Mutating a minibinder against a Chloroflexota monooxygenase

Our target was a monooxygenase from Chloroflexota, possibly a single domain of it: MSDMLLQLNFKYNVTSAEYEGAVSPLADQFAAVPGLRWKIWMINETESEAGGIYLFEDEASLKALLESELAAGVMAHPALSDFSVKTFAVMDALTVVTRGPVG

The starting design was this 78-residue minibinder: LEELRRRLRDLKRRRKQFQRKVKKRFAEIREQARAGDVEGARRAAEFLAIIKDFVSSGFRLMIRRTRREIAAAELALQ

Backbone model:
Amino acid sequence: MSDMLLQLNFKYNVTSAEYEGAVSPLADQFAAVPGLRWKIWMINETESEAGGIYLFEDEASLKALLESELAAGVMAHPALSDFSVKTFAVMDALTVVTRGPVG
Amino acid sequence: LEELRRRLRDLKRRRKQFQRKVKKRFAEIREQARAGDVEGARRAAEFLAIIKDFVSSGFRLMIRRTRREIAAAELALQ
Repeated sequence: MSDMLLQLNFKYNVTSAEYEGAVSPLADQFAAVPGLRWKIWMINETESEAGGIYLFEDEASLKALLESELAAGVMAHPALSDFSVKTFAVMDALTVVTRGPVG
Repeated sequence: LEELRRRLRDLKRRRKQFQRKVKKRFAEIREQARAGDVEGARRAAEFLAIIKDFVSSGFRLMIRRTRREIAAAELALQ
């Protein structure tokens, strides 16, 4: 198991309702990303910050997402800024103890 | 006012750059279809259209807002 996590967050310079409306049509596109097991969509309305935690089958699938037109589109959107892109391996044994949704 | 005008110029420049990238990508998709991968090209074109709409709507929103701010600032200087 070579599960990989992507943490991709950013600030948005529109209302939270405008942000949700803009990204909602992308949900099906993210669901179709090869090797993506799941994405948790995250928002902090107080800080105007959003993004997601993504679980990938392997590092190659994660890199493919980051190099994709989907990611490029998100990063090209003029209302989004302060992008944070971090990748992590899953610490399997510890994650199982706390029943993390991996594997 | 100068800050707002600079912001507007930057948004327009970035939109033009994005439009050129989209145009280039559609040309590549047409080549993909000509090379025989018609189904792959169809899916790629549908996807690109979604991304184009997402980003273009963002530029439209931000440019409109910036123009409104410029107009308000100009009025305040009268």

All the structures and binding outcomes here came from a prediction model, and none was measured.

The first step made two mutations in the binder, isoleucine 50 to valine and phenylalanine 54 to tyrosine. Ile50 had rested on the target's Gln29, and Phe54 had sat among its Ala22, Val23, Leu26, Gly73 and His77. The result was a large predicted gain, and this became the best design so far. Val50 only grazed the target, while Tyr54 hydrogen-bonded to the backbone of target Val74. Anchoring the ring that way may have helped, though neither mutation was tested alone.

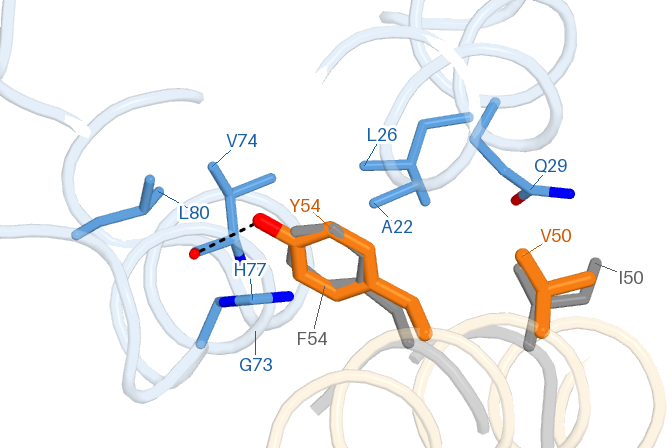
Phenylalanine 54 to tyrosine and isoleucine 50 to valine near target Leu26, Gln29 and Val74, with old side chains gray, new ones orange and target residues blue. The close-ups each come from a single predicted structure, whose polar contacts are dashed; the description keeps to bonds found in a majority of the models.

Step two changed tyrosine 54 to phenylalanine, removing the hydroxyl bonded to Val74, and leucine 61 to phenylalanine, beside target Val14 and Glu18. Computed binding went down sharply. Phe61 kept leucine's partners, so suspicion fell on the missing hydroxyl.

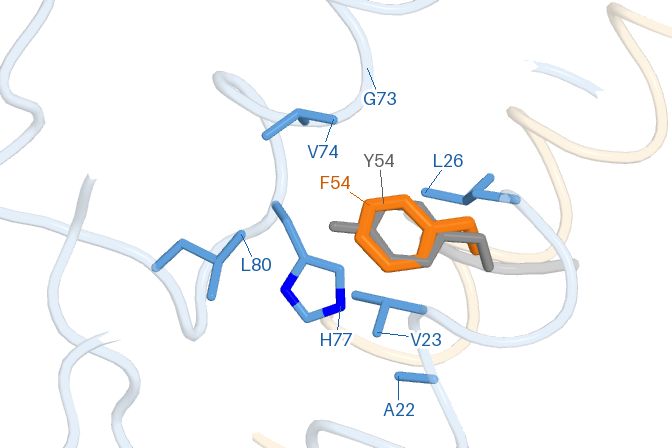
Tyrosine 54 to phenylalanine among target Ala22, Leu26, Val74 and His77.

Step three paired tyrosine 54 to phenylalanine, again at the Val74 bond, with glycine 58 to alanine, where the binder skimmed target His77 and Pro78. The pair was computed to be highly unfavorable. The new methyl group met both residues, but that evidently did not offset the lost bond, and it may have crowded the loop.

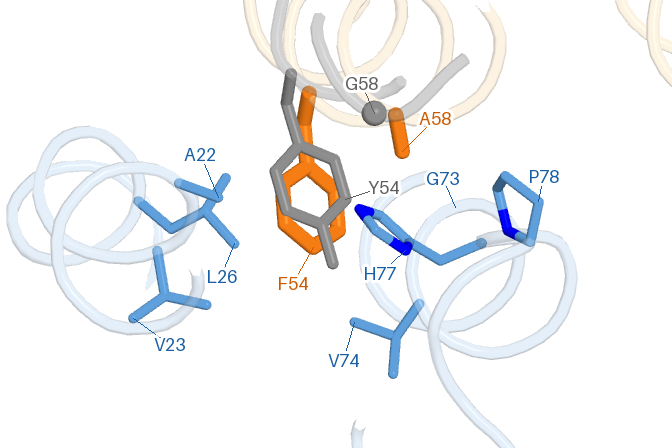
Tyrosine 54 to phenylalanine and glycine 58 to alanine near target Val74, His77 and Pro78.

Next came phenylalanine 59 to glutamate and methionine 62 to tyrosine. Both old residues lay against target Pro78, and Met62 also reached Ala79. The predicted loss was large. The binder could no longer be placed reliably, so we can only guess that a charge or a bulky ring suited this nonpolar patch poorly.

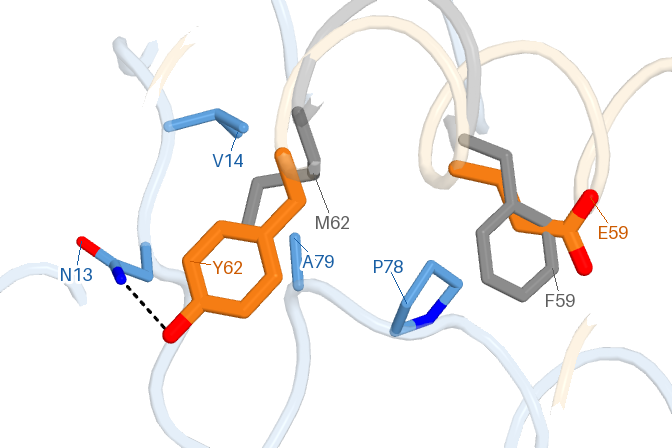
Phenylalanine 59 to glutamate and methionine 62 to tyrosine by target Pro78 and Ala79.

Step five combined tyrosine 54 to phenylalanine, at the Val74 contact, with phenylalanine 59 to tyrosine, on Pro78. This design was far inferior by the score. Tyr59 stayed on the proline, although binder Arg14 left it. Once more, the absent hydroxyl at 54 was a plausible cause.

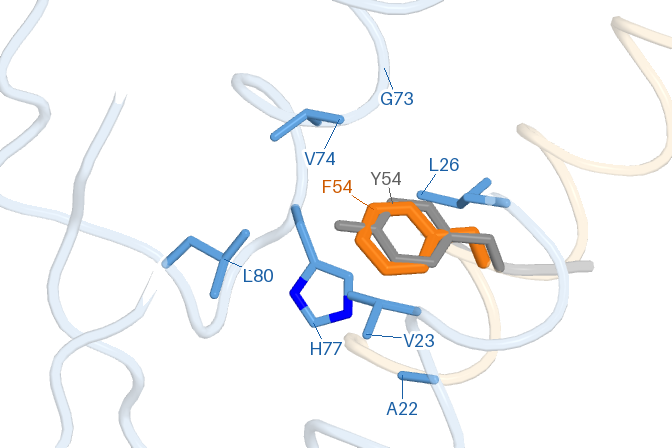
Tyrosine 54 to phenylalanine near target Val23, Leu26, Val74 and His77.

Step six turned to polar contacts, with arginine 25 to aspartate and arginine 65 to threonine. Arg25 had formed a salt bridge with target Glu69, and Arg65 had hydrogen-bonded to target Asn13. The pair was predicted to weaken binding greatly. Asp25 put one negative charge near another, Thr65 had no stable partner, and Tyr54 lost its bond to Val74. Repulsion and lost reach probably both mattered.

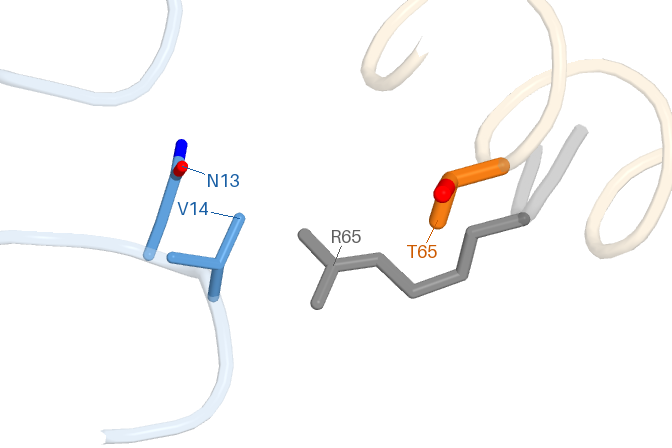
Arginine 65 to threonine beside target Asn13 and Val14.

Then we had leucine 11 to valine, where the leucine brushed Pro78, and isoleucine 51 to methionine, where the isoleucine leaned on target Gly73. Computed binding went down. Val11 fell out of contact, while Met51 spread over target Leu26, Leu70, Gly73 and Val74. Those added contacts did not explain the loss.

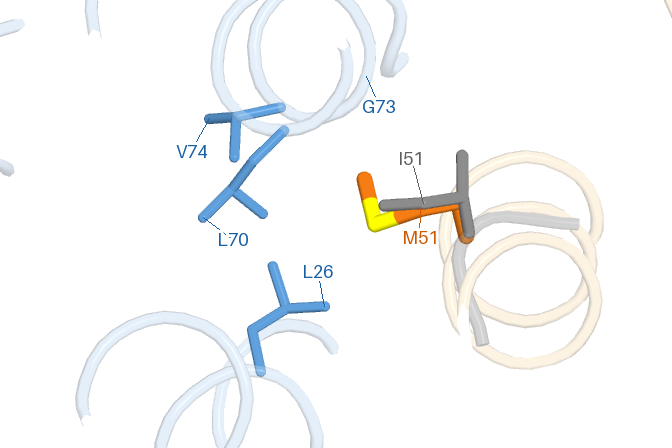
Isoleucine 51 to methionine among target Leu26, Leu70, Gly73 and Val74.

Step eight changed phenylalanine 47 to histidine and valine 55 to tryptophan. Phe47 had covered target Glu69 and Leu70, and Val55 had touched target Ala76. The outcome was a predicted loss. His47 moved to Gln29, making a backbone hydrogen bond, and Trp55 gained no new partner, so perhaps its bulk was unhelpful.

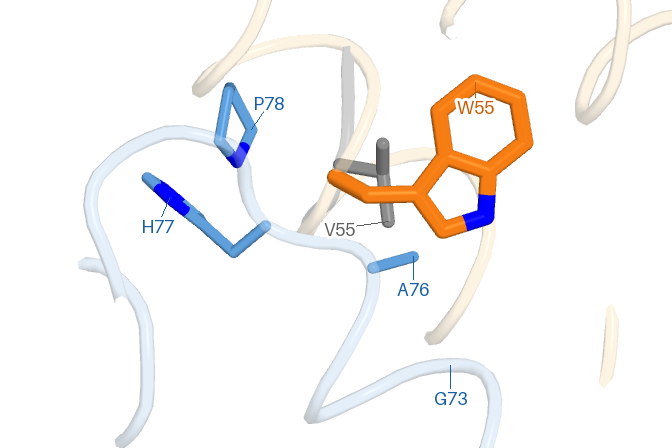
Valine 55 to tryptophan near target Gly73, Ala76 and His77.

Step nine tried leucine 61 to phenylalanine alone, at the contact with Val14 and Glu18. Computed binding was essentially unchanged, and the mutation was not kept. The ring met the same two residues. That pointed to Phe54 as the cause of the loss in step two.

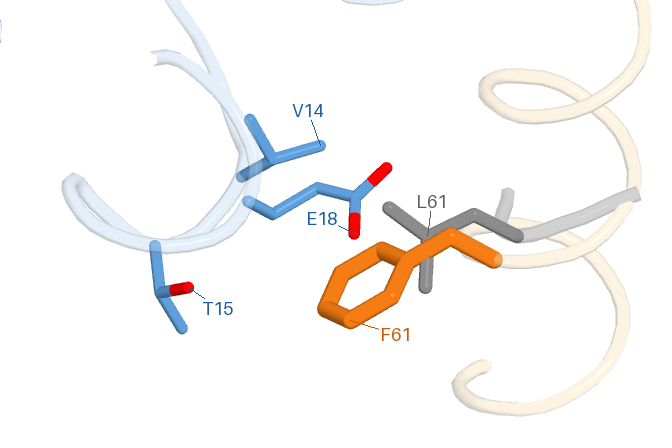
Leucine 61 to phenylalanine beside target Val14 and Glu18.

Step ten was phenylalanine 47 to arginine, replacing the ring on Glu69 and Leu70. It was predicted to strengthen binding and gave us a new best design so far. Arg47 lay along target Gln29 and made a backbone hydrogen bond with it, while binder Val50 also settled against Gln29. A long, flexible, polar side chain seemed to suit this spot better than the phenyl ring.

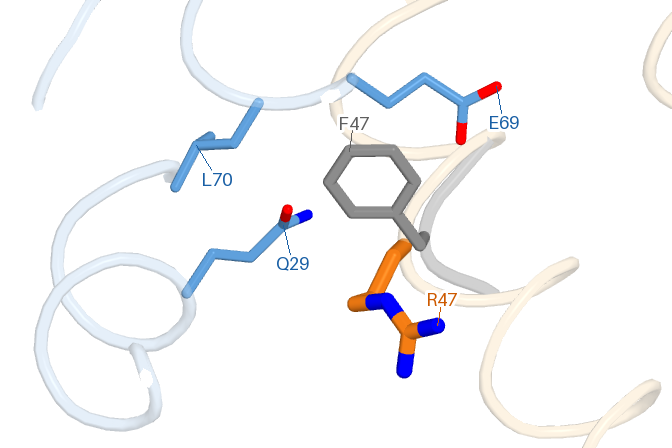
Phenylalanine 47 to arginine near target Gln29, Glu69 and Leu70.

Step eleven changed leucine 11 to tryptophan, at its faint contact with Pro78. The score hardly moved, and leucine stayed. Trp11 did rest on the proline, but binder Arg14 came off it and Arg47 lost its hydrogen bond, so the effects may have cancelled.

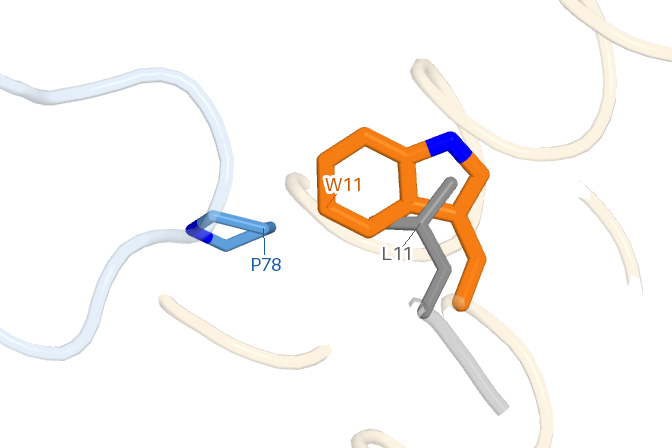
Leucine 11 to tryptophan next to target Pro78.

Step twelve made two mutations, arginine 47 to histidine and arginine 65 to tryptophan, at residues hydrogen-bonded to Gln29 and Asn13 respectively. Computed binding dropped a long way. His47 still bonded to Gln29, whereas Trp65 left Asn13 for target Thr15 and Glu18. Losing the Asn13 bond was a likely contributor, though histidine could share the blame.

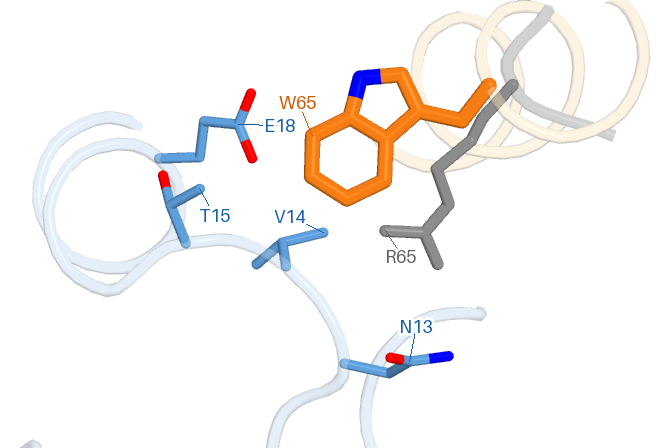
Arginine 65 to tryptophan near target Asn13, Thr15 and Glu18.

Step thirteen was tyrosine 54 to histidine, at the ring touching Ala22, Leu26, Gly73, Val74 and His77. This one mutation brought a large predicted loss. His54 hydrogen-bonded to the Ala22 backbone but no longer reached Gly73 or Val74. The smaller, more polar ring probably left the pocket underfilled.

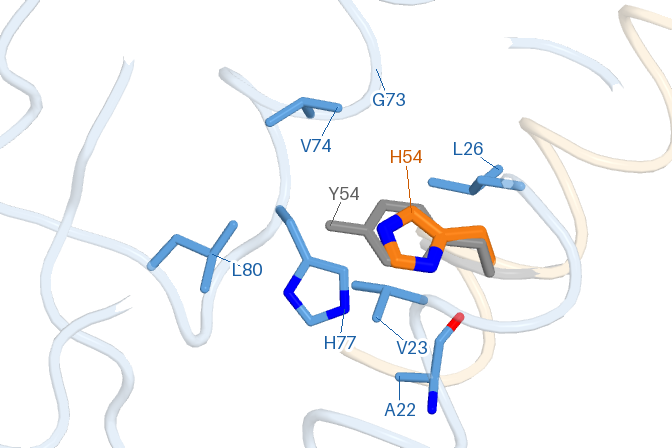
Tyrosine 54 to histidine among target Ala22, Leu26, Val74 and His77.

Step fourteen changed tyrosine 54 to serine in that same pocket, and leucine 61 to isoleucine by Val14 and Glu18. The variant was much inferior by the score. Ser54 made hydrogen bonds involving backbone with Ala22 and His77 but lost the ring's packing, and Ile61 was scarcely in contact. Hydrogen bonds apparently could not replace nonpolar bulk here.

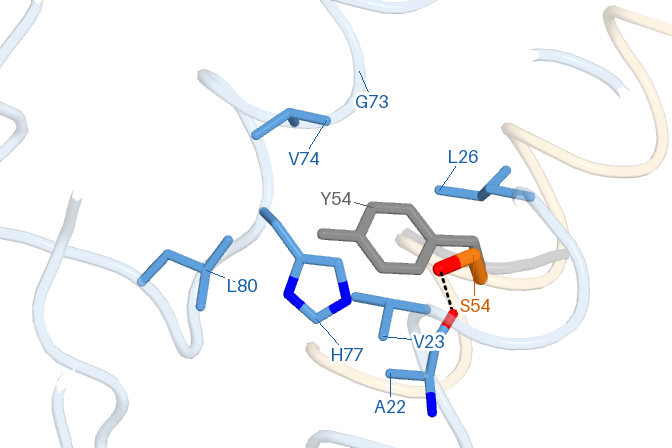
Tyrosine 54 to serine near target Ala22, Leu26 and His77.

Step fifteen joined valine 50 to glutamine with tyrosine 54 to phenylalanine. Val50 had touched target Pro25 and Gln29, and Tyr54 still held its bond to Val74. The pair was computed to be favorable and became the best design so far. Gln50 hydrogen-bonded to Gln29, while Phe54 kept the pocket contacts and added Val23. Remember that Phe54 had fared badly alongside Val50 and Phe47. With Gln50 and Arg47 both holding Gln29, the hydroxyl may have become dispensable.

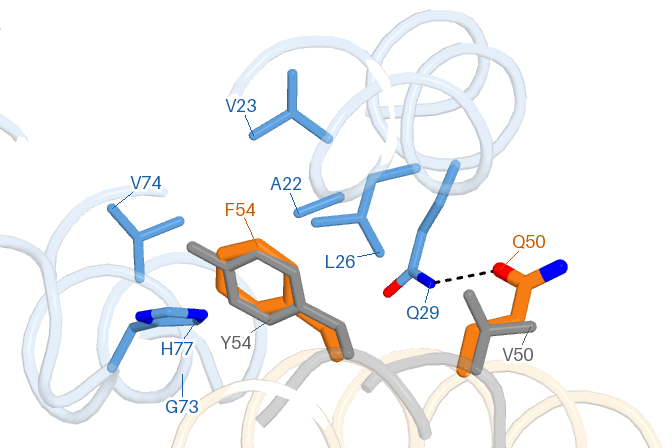
Valine 50 to glutamine and tyrosine 54 to phenylalanine near target Val23, Gln29 and Val74.

Step sixteen took arginine 47 to histidine, at Gln29, and phenylalanine 59 to lysine, at Pro78. This was predicted to weaken binding substantially. His47 preserved the Gln29 contacts, but Lys59 only skimmed the proline and Arg14 left it. Poorer cover of Pro78 seemed the likelier cause.

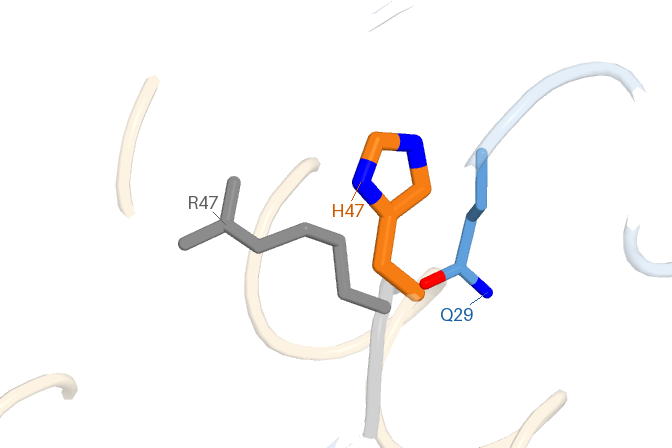
Arginine 47 to histidine beside target Gln29.

Step seventeen changed isoleucine 51 to phenylalanine, at a residue now touching Gln29, Glu69 and Leu70. Computed binding fell steeply. The ring kept Glu69 but traded the other two for target Ala72 and Gly73, and Arg47 lost its hydrogen bond. It was probably too bulky for isoleucine's niche.

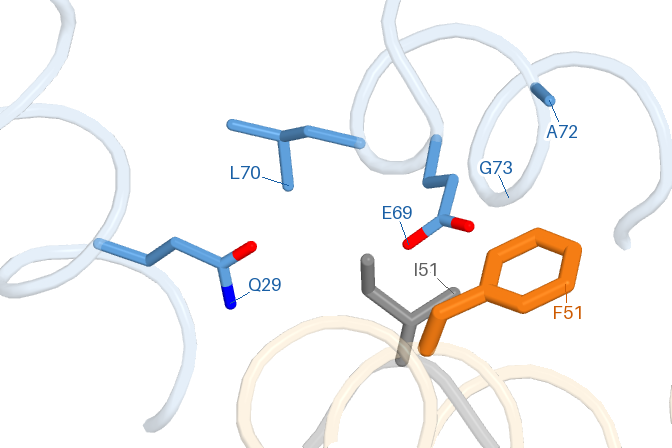
Isoleucine 51 to phenylalanine among target Gln29, Glu69, Leu70, Ala72 and Gly73.

Step eighteen was phenylalanine 54 to proline, in the pocket, with phenylalanine 59 to methionine, on Pro78. A large predicted loss followed. No trustworthy binding arrangement emerged. Proline removes the aromatic ring and tends to break helices, which made it the natural suspect.

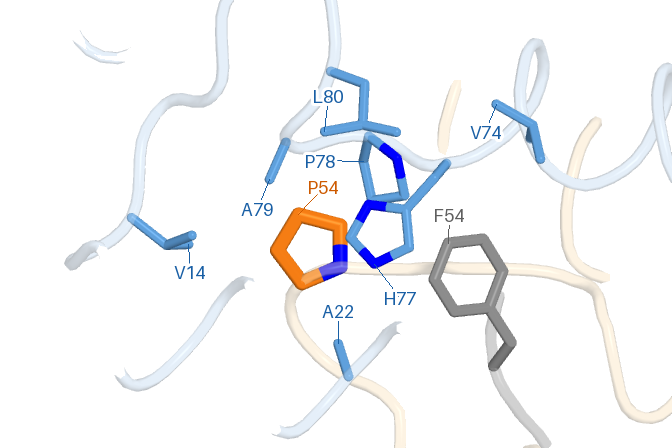
Phenylalanine 54 to proline, laid onto the earlier design's pose, near target Ala22, Val74 and His77.

Step nineteen changed phenylalanine 54 to tyrosine, in the pocket, and valine 55 to threonine, against Gly73 and Ala76. The pair was computed to be unfavorable. Tyr54 regained its bond to Val74, and Thr55 bonded to the Gly73 backbone. Burying two hydroxyls may have cost more than those bonds repaid, but the contacts did not settle it.

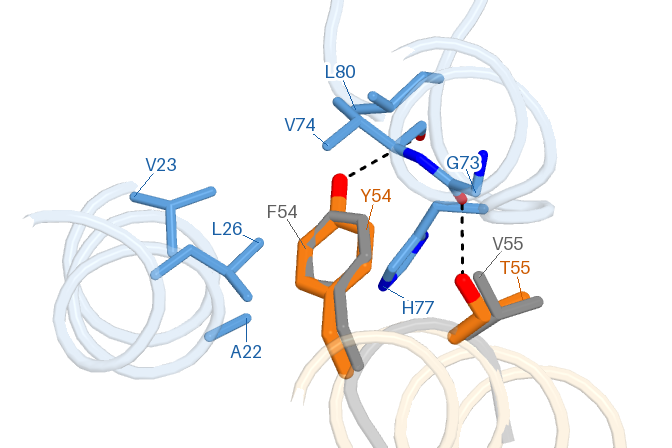
Phenylalanine 54 to tyrosine and valine 55 to threonine near target Gly73, Val74 and His77.

So the overall best came from step fifteen. It differed from the start only in Arg47 and Gln50, yet it was far superior by the score, with a confidently predicted interface.

Here is its sequence: LEELRRRLRDLKRRRKQFQRKVKKRFAEIREQARAGDVEGARRAAERLAQIKDFVSSGFRLMIRRTRREIAAAELALQ

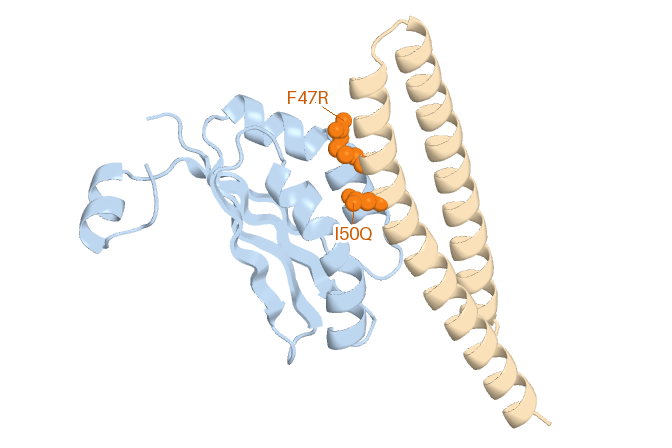
The final complex, target pale blue and binder pale orange, with side chains that differ from the start as orange spheres.

What, then, did this target want? The predictions favored a large aromatic ring at binder position 54, in the pocket formed by target Ala22, Val23, Leu26, Gly73, Val74 and His77. Tyrosine did better alongside Val50 and Phe47, while phenylalanine served well alongside Gln50 and Arg47, the polar pair engaging target Gln29. Around the pocket they favored compact nonpolar residues, the binder's Ile51 and Val55, with Phe59 and Met62 covering target Pro78 and Ala79. They also favored keeping binder Arg25 opposite target Glu69, and Arg65 on target Asn13. Extra bulk at binder positions 11 and 61 made little difference.

The predictions argued against histidine, serine or proline at 54, larger side chains at 51 or 55, a charge at 59, and an acid facing Glu69, though many of these were tested only in pairs.